Side-chain substitutions in a minibinder against an endo-beta-N-acetylglucosamidase-like protein

The target was a mannosyl-glycoprotein endo-beta-N-acetylglucosamidase-like domain-containing protein.

Target sequence: MKNIYFPDEDVTSNDLLFVCYMIERVSRRLKQPNIYTAEALGTDALRHELSVANVQHCENPLDVEDRWIERYHLVPGTYDVSDVDPELCEHFPSAIDIAKVYRRLMLNTTYDGEDYDQAILRVYRSPICRAIDNYNGSAFYEPPIVVARAYYEEGFH

Starting binder sequence: MSEREFTERELLIEELYEELRKYFPTPREALENWREESGTSLQDAFANPTLTNEELKELIEKLKK

Here is the predicted structure of the unmutated complex.
């Protein structure tokens, strides 16, 4: 998709990664699933954040979180990805680790004419997000083709 | 929603993973073993190919025996 503020530039895969990263950070902070955060922003706000990601990646991410929570009126929930069994989850994935998983899935399952704001909403609506977000399991570090196939089949096998 | 066509490399990594996991009680153990032995995750092997498609085929055949 084209940048809405710099029309000679494309929104890049790194811009998509930054938005996925901020969705993950905000969602973790609020104890909300990523689809809550993405839908609360909506299409126009997602296109905006994708178009300014190249400037905002230099900011303190806590300041970006505060701004998103205030601007988009985000509220706490009860979806806590940190609720893990330490016997099963030896290495808790960082927000950027999970953002890379979701960004890769968005790109690997895209279709002709799909913009990144559409891909964000499409992927976060998938039932497989619960498996990816369950860090007692292995979904979040399985090969990208396995994750893509699970997306199409609506489940891991 | 239509499943896209996967590339040869994607299908080889999927097959390697399916053969590898037969040697371990859980998917987690298979993935962790691969990372320890190879120095890179199966997650990264697609994007940063340290192994060629021919080398992947050779590994798959060894695991089947």
């Amino acid at each position: 998709m084209k940048n809405i503020y710099f029309p000679d530039e494309d929104v890049t895969s790194n811009d998509l990664l930054f938005v996925c990263y901020m969705i993950e950070r905000v969602s973790r902070r609020l104890k909300q699933p990523n689809i809550y955060t993405a839908e609360a922003l909506g299409t126009d706000a997602l296109r905006h954040e994708l178009s300014v990601a190249n400037v905002q990646h230099c900011e303190n991410p806590l300041d970006v979180e505060d701004r998103w929570i205030e601007r988009y009126h985000l509220v706490p929930g009860t979806y806590d990805v940190s609720d893990v069994d330490p016997e099963l989850c030896e290495h808790f994935p960082s927000a950027i680790d999970i953002a890379k998983v979701y960004r890769r899935l968005m790109l690997n399952t895209t279709y002709d004419g799909e913009d990144y704001d559409q891909a964000i909403l499409r992927v976060y609506r998938s039932p497989i997000c619960r498996a990816i977000d369950n860090y007692n399991g292995s979904a979040f570090y399985e090969p990208p083709i396995v994750v893509a196939r699970a997306y199409y089949e609506e489940g891991f096998h | 929603m239509s499943e896209r066509e996967f590339t040869e490399r994607e299908l080889l990594i999927e097959e390697l993973y399916e053969e590898l996991r037969k040697y371990f009680p859980t998917p987690r153990e298979a993935l962790e073993n691969w990372r320890e032995e190879s120095g890179t995750s199966l997650q990264d092997a697609f994007a940063n190919p340290t192994l060629t498609n021919e080398e992947l085929k050779e590994l798959i055949e060894k695991l089947k025996k």

All structures and outcomes described here were predicted by computation, and none was verified by measurement.

Round 1 tried R4N+E10V. The binder's loop residue Arg4 had hydrogen-bonded to the backbone of target Asn108 and leaned on target Tyr152, while Glu10, in the binder's first helix, lay against target Ile145. Swapping in the pair was predicted to leave a far weaker binder. No reliable bound arrangement emerged, and the effects of the two substitutions could not be separated.

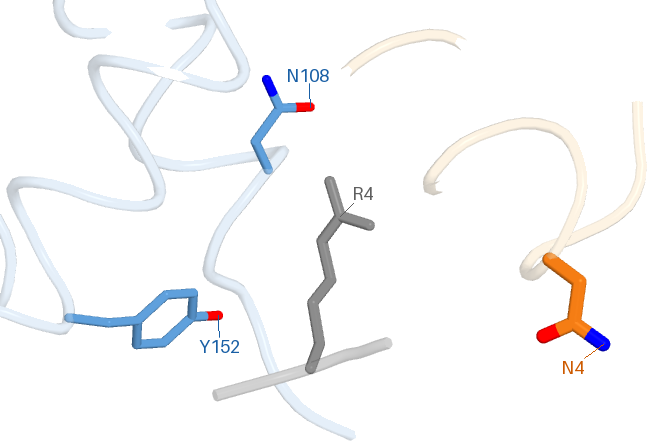
R4N overlaid on the earlier pose, with the old side chain gray, the new one orange, and target Asn108 and Tyr152 blue. Dashes in these pictures mark polar contacts in a single prediction; some don't hold up in repeat predictions, and the text doesn't count them.

Round 2 made R4S alone, replacing the same arginine beside target Asn108 and Tyr152. Judged against the best design so far, still the starting one, the modelled hold was far looser. The binder could not be placed with confidence, suggesting that in this sequence it depended on contacts that a short serine could not supply.

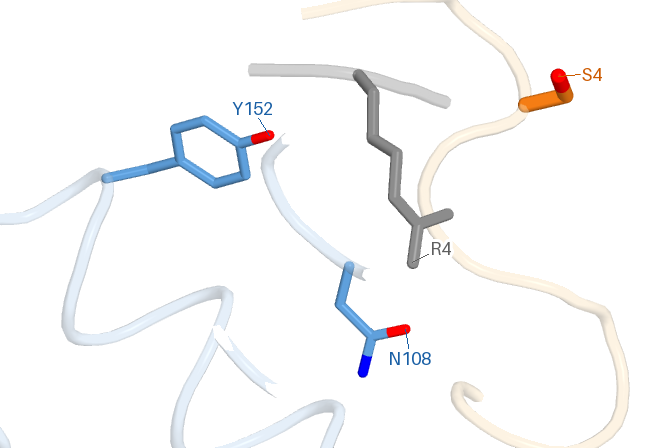
R4S overlaid on the earlier pose, near target Asn108 and Tyr152.

Round 3 put P27N in the binder's second helix, where proline had only grazed target Ser138. The predicted affinity was lower than that of the best design so far. Asparagine brushed target Ser138 and Glu142, and binder Ile13 and Phe46 gained contact with target Ile145 and Pro144, respectively. These added contacts did not explain the decline.

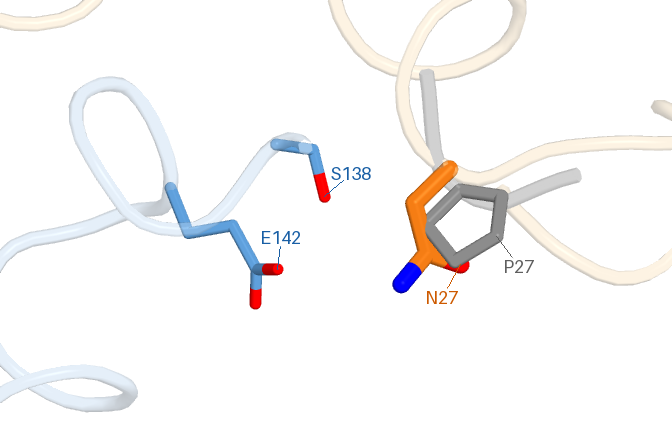
P27N with target Ser138 and Glu142.

Round 4 tested E18Y at a first-helix position with no lasting target contact. The computed affinity stayed about level with the best design so far, and the substitution was not kept. The tyrosine rested on target Val146, but covering that small hydrophobic side chain apparently added little by itself.

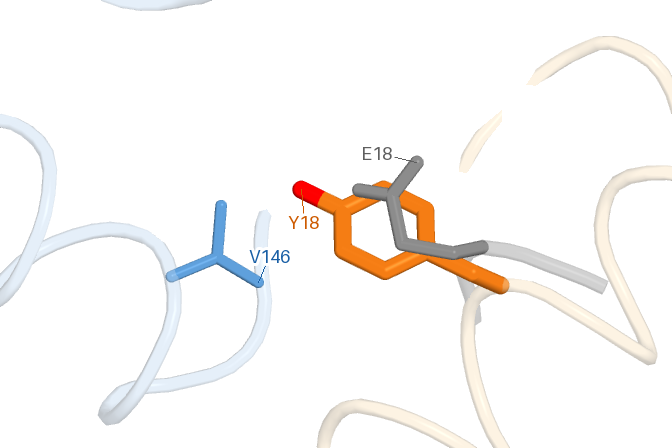
E18Y with target Val146.

Round 5 made F6Y in the binder's opening loop, where phenylalanine nestled among target Ile145, Ala148, Arg149 and Tyr152. With this substitution, engagement was predicted to be severely impaired, and no dependable pose was found. Tyrosine differs only by a hydroxyl, which may have been too bulky or too polar for this largely nonpolar spot.

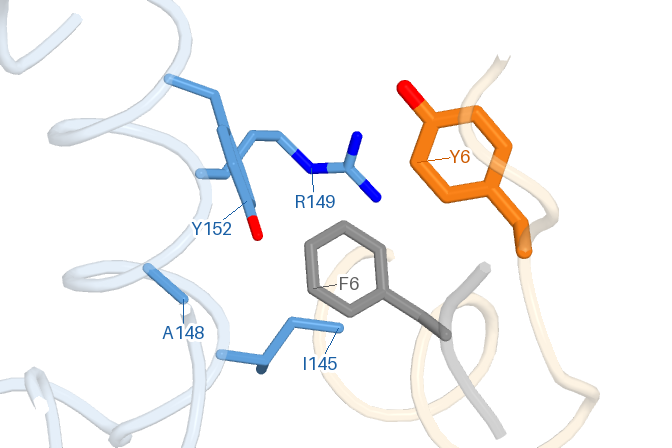
F6Y overlaid on the earlier pose, among target Ile145, Ala148, Arg149 and Tyr152.

Round 6 combined E18Y+N33Y, in the binder's first and second helices; neither original residue touched the target steadily. The modelled interface was more stable, and this became the best design so far. Binder Tyr18 again met target Val146, Tyr33 made no lasting contact, and binder Gln43 gained a hydrogen bond to the backbone of target Tyr141. Since E18Y alone had been neutral, N33Y probably contributed indirectly, either by itself or together with Tyr18.

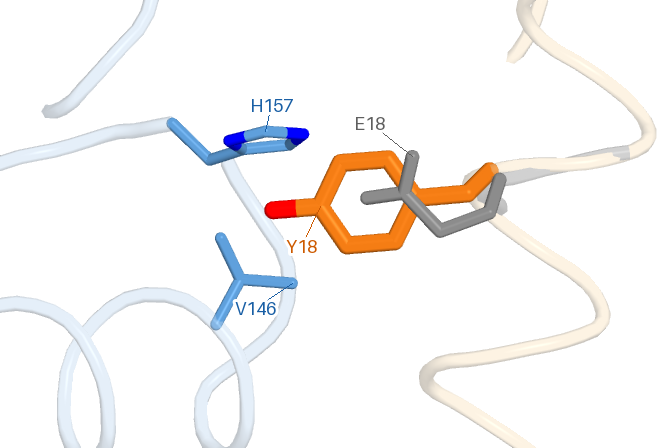
E18Y with target Val146 and His157.

Round 7 applied R4S to the design carrying both tyrosines, in which Arg4 still reached target Asn108 and Tyr152. Swapping in serine was predicted to give a stronger binder, and it was carried forward. Ser4 had no steady partner, and the binder shifted. Its Phe6 left target Arg149 and Tyr152 for Asn108, its Leu11 took over from Glu10 against target Ile145, and its Ile13 met target Pro143. The same substitution had been very costly in round 2, so the tyrosine pair plausibly supported another pose that did not need the arginine. A substitution's value can depend on the sequence around it.

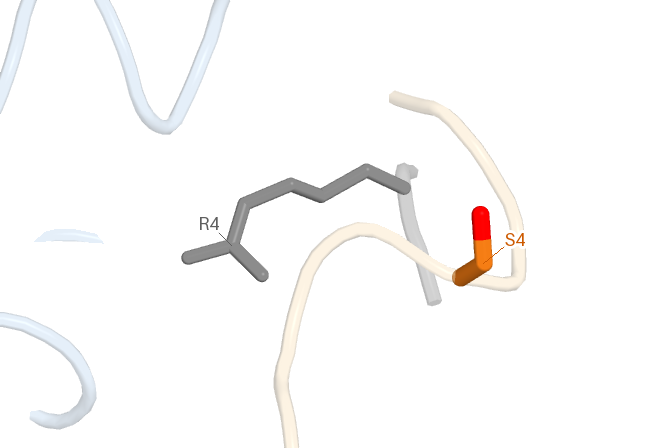
R4S, with the previous binder overlaid on the new pose.

Round 8 made R9K in the first helix, where arginine had no persistent target contact. Against the best design so far, the predicted hold was firmer, and R9K joined R4S+E18Y+N33Y. Lysine kept the positive charge and likewise found no steady partner, while binder Leu11 lost its contact with target Ile145. The contacts offered no explanation for the gain.

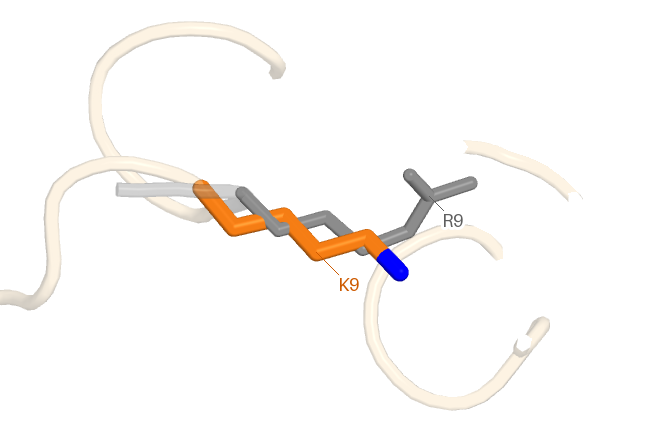
R9K in close-up on the binder.

Round 9 tried L31V in the second helix, where leucine sat against target Tyr141 and Glu142. The variant's computed affinity was far below that of the best design so far. Valine retained only Tyr141. Binder Pro27 and Arg28 gained contacts, but binder Ile13 left target Pro143, and binder Arg21 lost a hydrogen bond to the backbone of target His157. The shorter, beta-branched side chain probably fitted this target loop less well, unsettling contacts farther away.

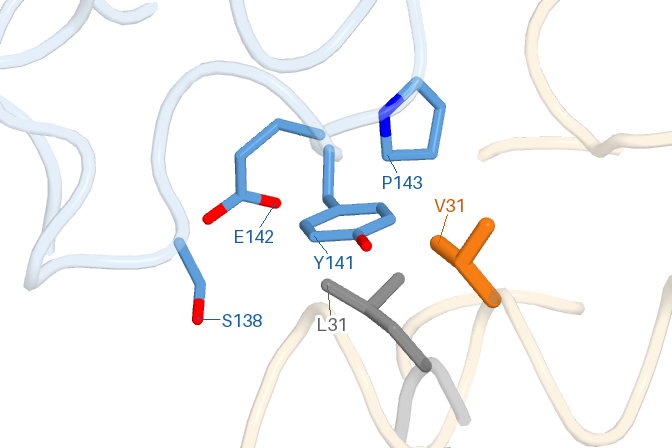
L31V with target Ser138, Tyr141, Glu142 and Pro143.

Round 10 placed Q43I in the third helix, where glutamine hydrogen-bonded to the backbone of target Phe140 and rested on target Tyr141. Predicted affinity sank far below the best design so far. Isoleucine touched target Asp97, Val101, Phe140 and Tyr141, but its side chain cannot form hydrogen bonds, and the wider contact apparently did not repay that loss.

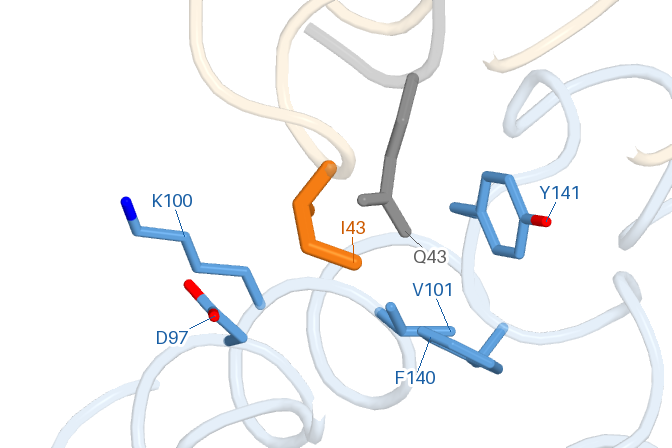
Q43I, with the previous binder overlaid on the new pose, near target Asp97, Lys100, Val101, Phe140 and Tyr141.

Round 11 made I13Y in the first helix, where isoleucine lay against target Pro143. With tyrosine there, engagement was expected to be greatly impaired. No trustworthy placement emerged, so the cause was uncertain, though the large ring may not have fitted beside the proline.

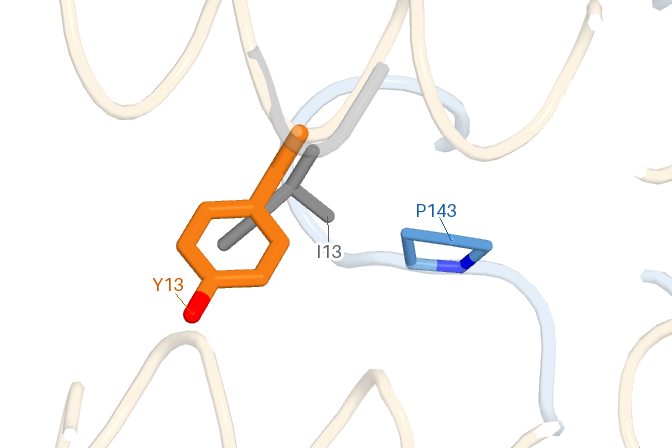
I13Y with target Pro143.

Round 12 paired I13M+L42V. Binder Ile13 pressed on target Pro143, which Leu42, in the binder's third helix, only skimmed. The resulting interface was predicted to be far less stable. Met13 had no steady contact, while Val42 met target Tyr141 and binder Gln43 stopped resting on it. Binder Arg28 and Glu32 gained hydrogen bonds. Poorer packing around target Pro143 may have outweighed those gains, but neither substitution could be blamed alone.

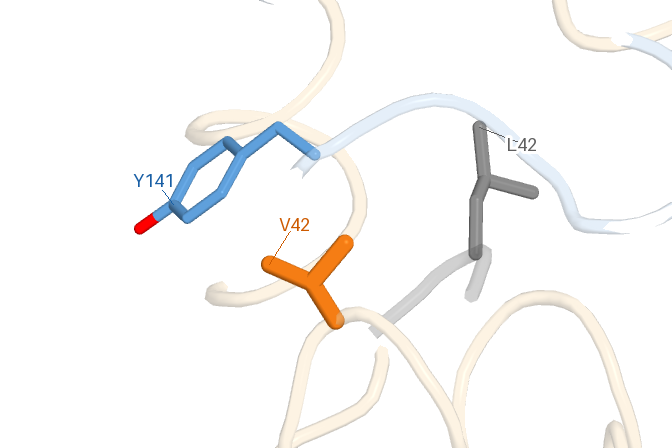
L42V, with the previous binder overlaid on the new pose, beside target Tyr141.

Round 13 tested L31M, replacing the leucine next to target Tyr141 and Glu142. Swapping in methionine left a much weaker binder in the prediction. Met31 touched target Pro143 instead, and the pose moved. Binder Phe6 and Pro27 picked up contacts, but the binder lost its Ile13 packing and the hydrogen bonds from Arg21 and Gln43 to the target backbone. Together with L31V, this suggested that the site needed leucine's shape as well as its hydrophobicity.

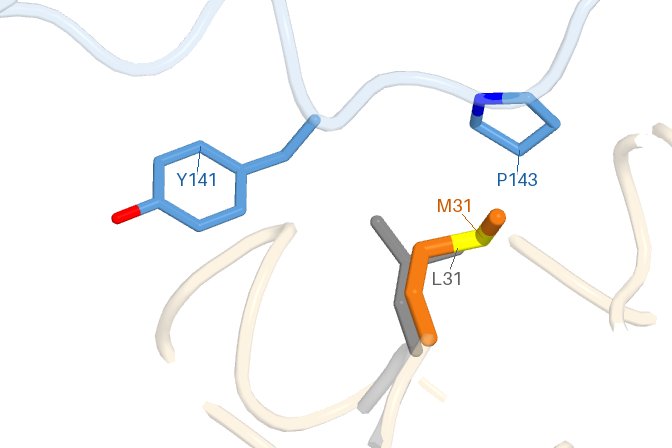
L31M, with the previous binder overlaid on the new pose, near target Tyr141 and Pro143.

Round 14 tried Q43F, exchanging the glutamine that contacted target Phe140 and Tyr141. The modelled hold was neither appreciably firmer nor looser than that of the best design so far, so glutamine stayed. The ring lay against target Lys100, Val101, Tyr141 and Pro144. Binder Phe46 also reached target Arg104 and Pro144, and binder Leu11 regained target Ile145. This packing plausibly compensated for the missing hydrogen bond in a way that isoleucine's had not.

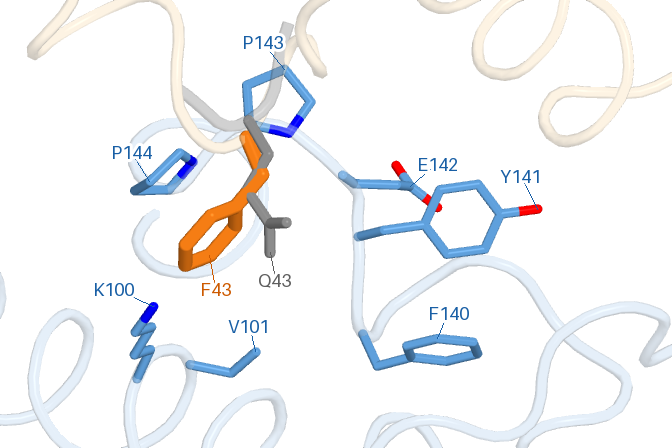
Q43F amid target residues including Lys100, Val101, Phe140, Tyr141 and Pro144.

Round 15 made Q43P at the same glutamine, bonded to the backbone of target Phe140. Predicted affinity was much lower than for the best design so far. Proline touched target Asp97, Val101 and Tyr141, and gains elsewhere included a salt bridge from binder Asp44 to target Lys100. Proline offers neither glutamine's amide nor phenylalanine's broad surface, however, and it may also have strained the helix.

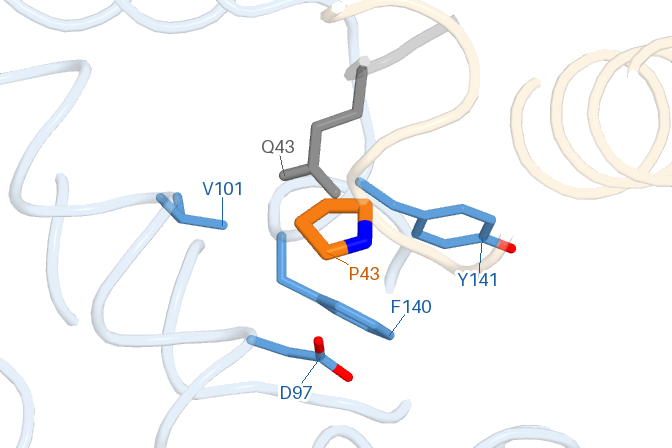
Q43P, with the previous binder overlaid on the new pose, near target Asp97, Val101, Phe140 and Tyr141.

Round 16 put E10Y in the first helix, where glutamate now made only glancing contact with target Ile145. The computed affinity fell far below the best design so far, with no convincing bound arrangement. Losing so light a contact hardly explained this; perhaps the bulky ring crowded the interface.

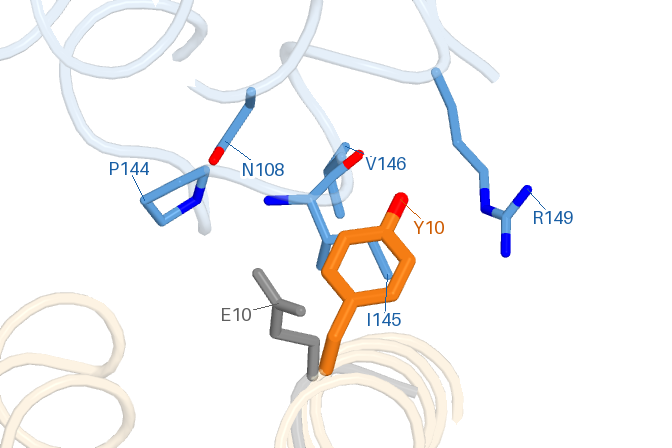
E10Y overlaid on the earlier pose, near target Asn108, Pro144, Ile145, Val146 and Arg149.

Round 17 combined E14S+Y18L in the first helix. Binder Glu14 lay against target Ile145 and Arg149, forming a salt bridge with the latter, and binder Tyr18 covered target Val146. With both substitutions, predicted engagement was badly impaired, and the binder could not be reliably positioned. Removing the charge pair was a plausible cause, but neither substitution was tested separately.

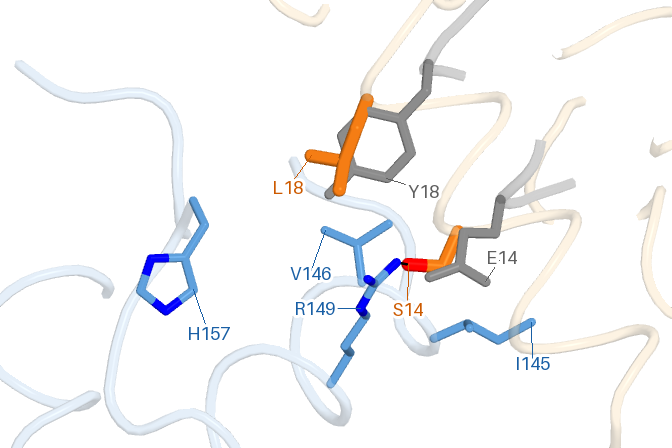
E14S+Y18L with target Ile145, Val146, Arg149 and His157.

The best design overall was the one from round 8, carrying R4S+R9K+E18Y+N33Y. It was predicted to bind far better than the starting design, and its interface was modelled with confidence.

Final binder sequence: MSESEFTEKELLIEELYYELRKYFPTPREALEYWREESGTSLQDAFANPTLTNEELKELIEKLKK

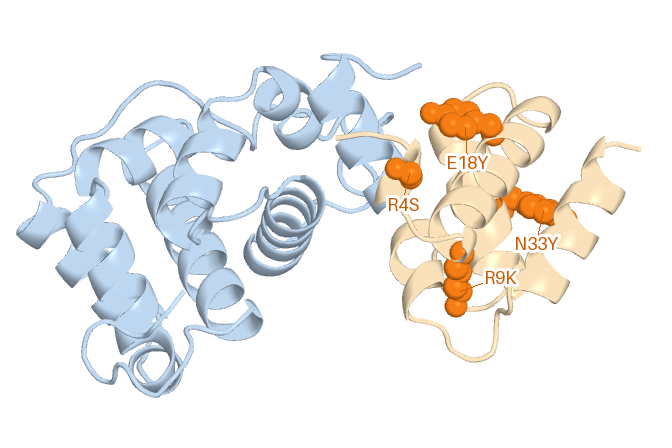
The whole final complex, with the target pale blue, the binder pale orange, and side chains that differ from the start as orange spheres.

The predictions favored a binder that covered the target's loop from Phe140 to Pro143 and the helical surface that follows. On the helical side, that meant phenylalanine at binder position 6 against target Ile145 and Ala148, and acidic side chains at binder positions 3 and 14 paired with target Arg149. Binder Tyr17 and Tyr18 covered target Val146, with Tyr17 also hydrogen-bonding to target Glu142. Along the loop, the predictions favored isoleucine at binder position 13 against target Pro143, and leucine at position 31 against target Tyr141 and Glu142. Binder position 43 needed either glutamine, to bond with the target backbone, or phenylalanine, to pack broadly. Binder Arg21 and Arg28 added hydrogen bonds to the backbone of target His157 and Leu88, although, like Glu3 and Tyr17, they were never varied.

The binder changes to avoid, on these predictions, were tyrosine at positions 6, 10 or 13, asparagine at 27, valine or methionine at 31, isoleucine or proline at 43, and the pairs R4N+E10V, I13M+L42V and E14S+Y18L. Serine at position 4 was favored only once Tyr18 and Tyr33 were present, and lysine at 9 was favored without any steady target contact. New contacts alone were a poor guide to predicted affinity, especially when they came at the expense of the existing fit against the target's loop.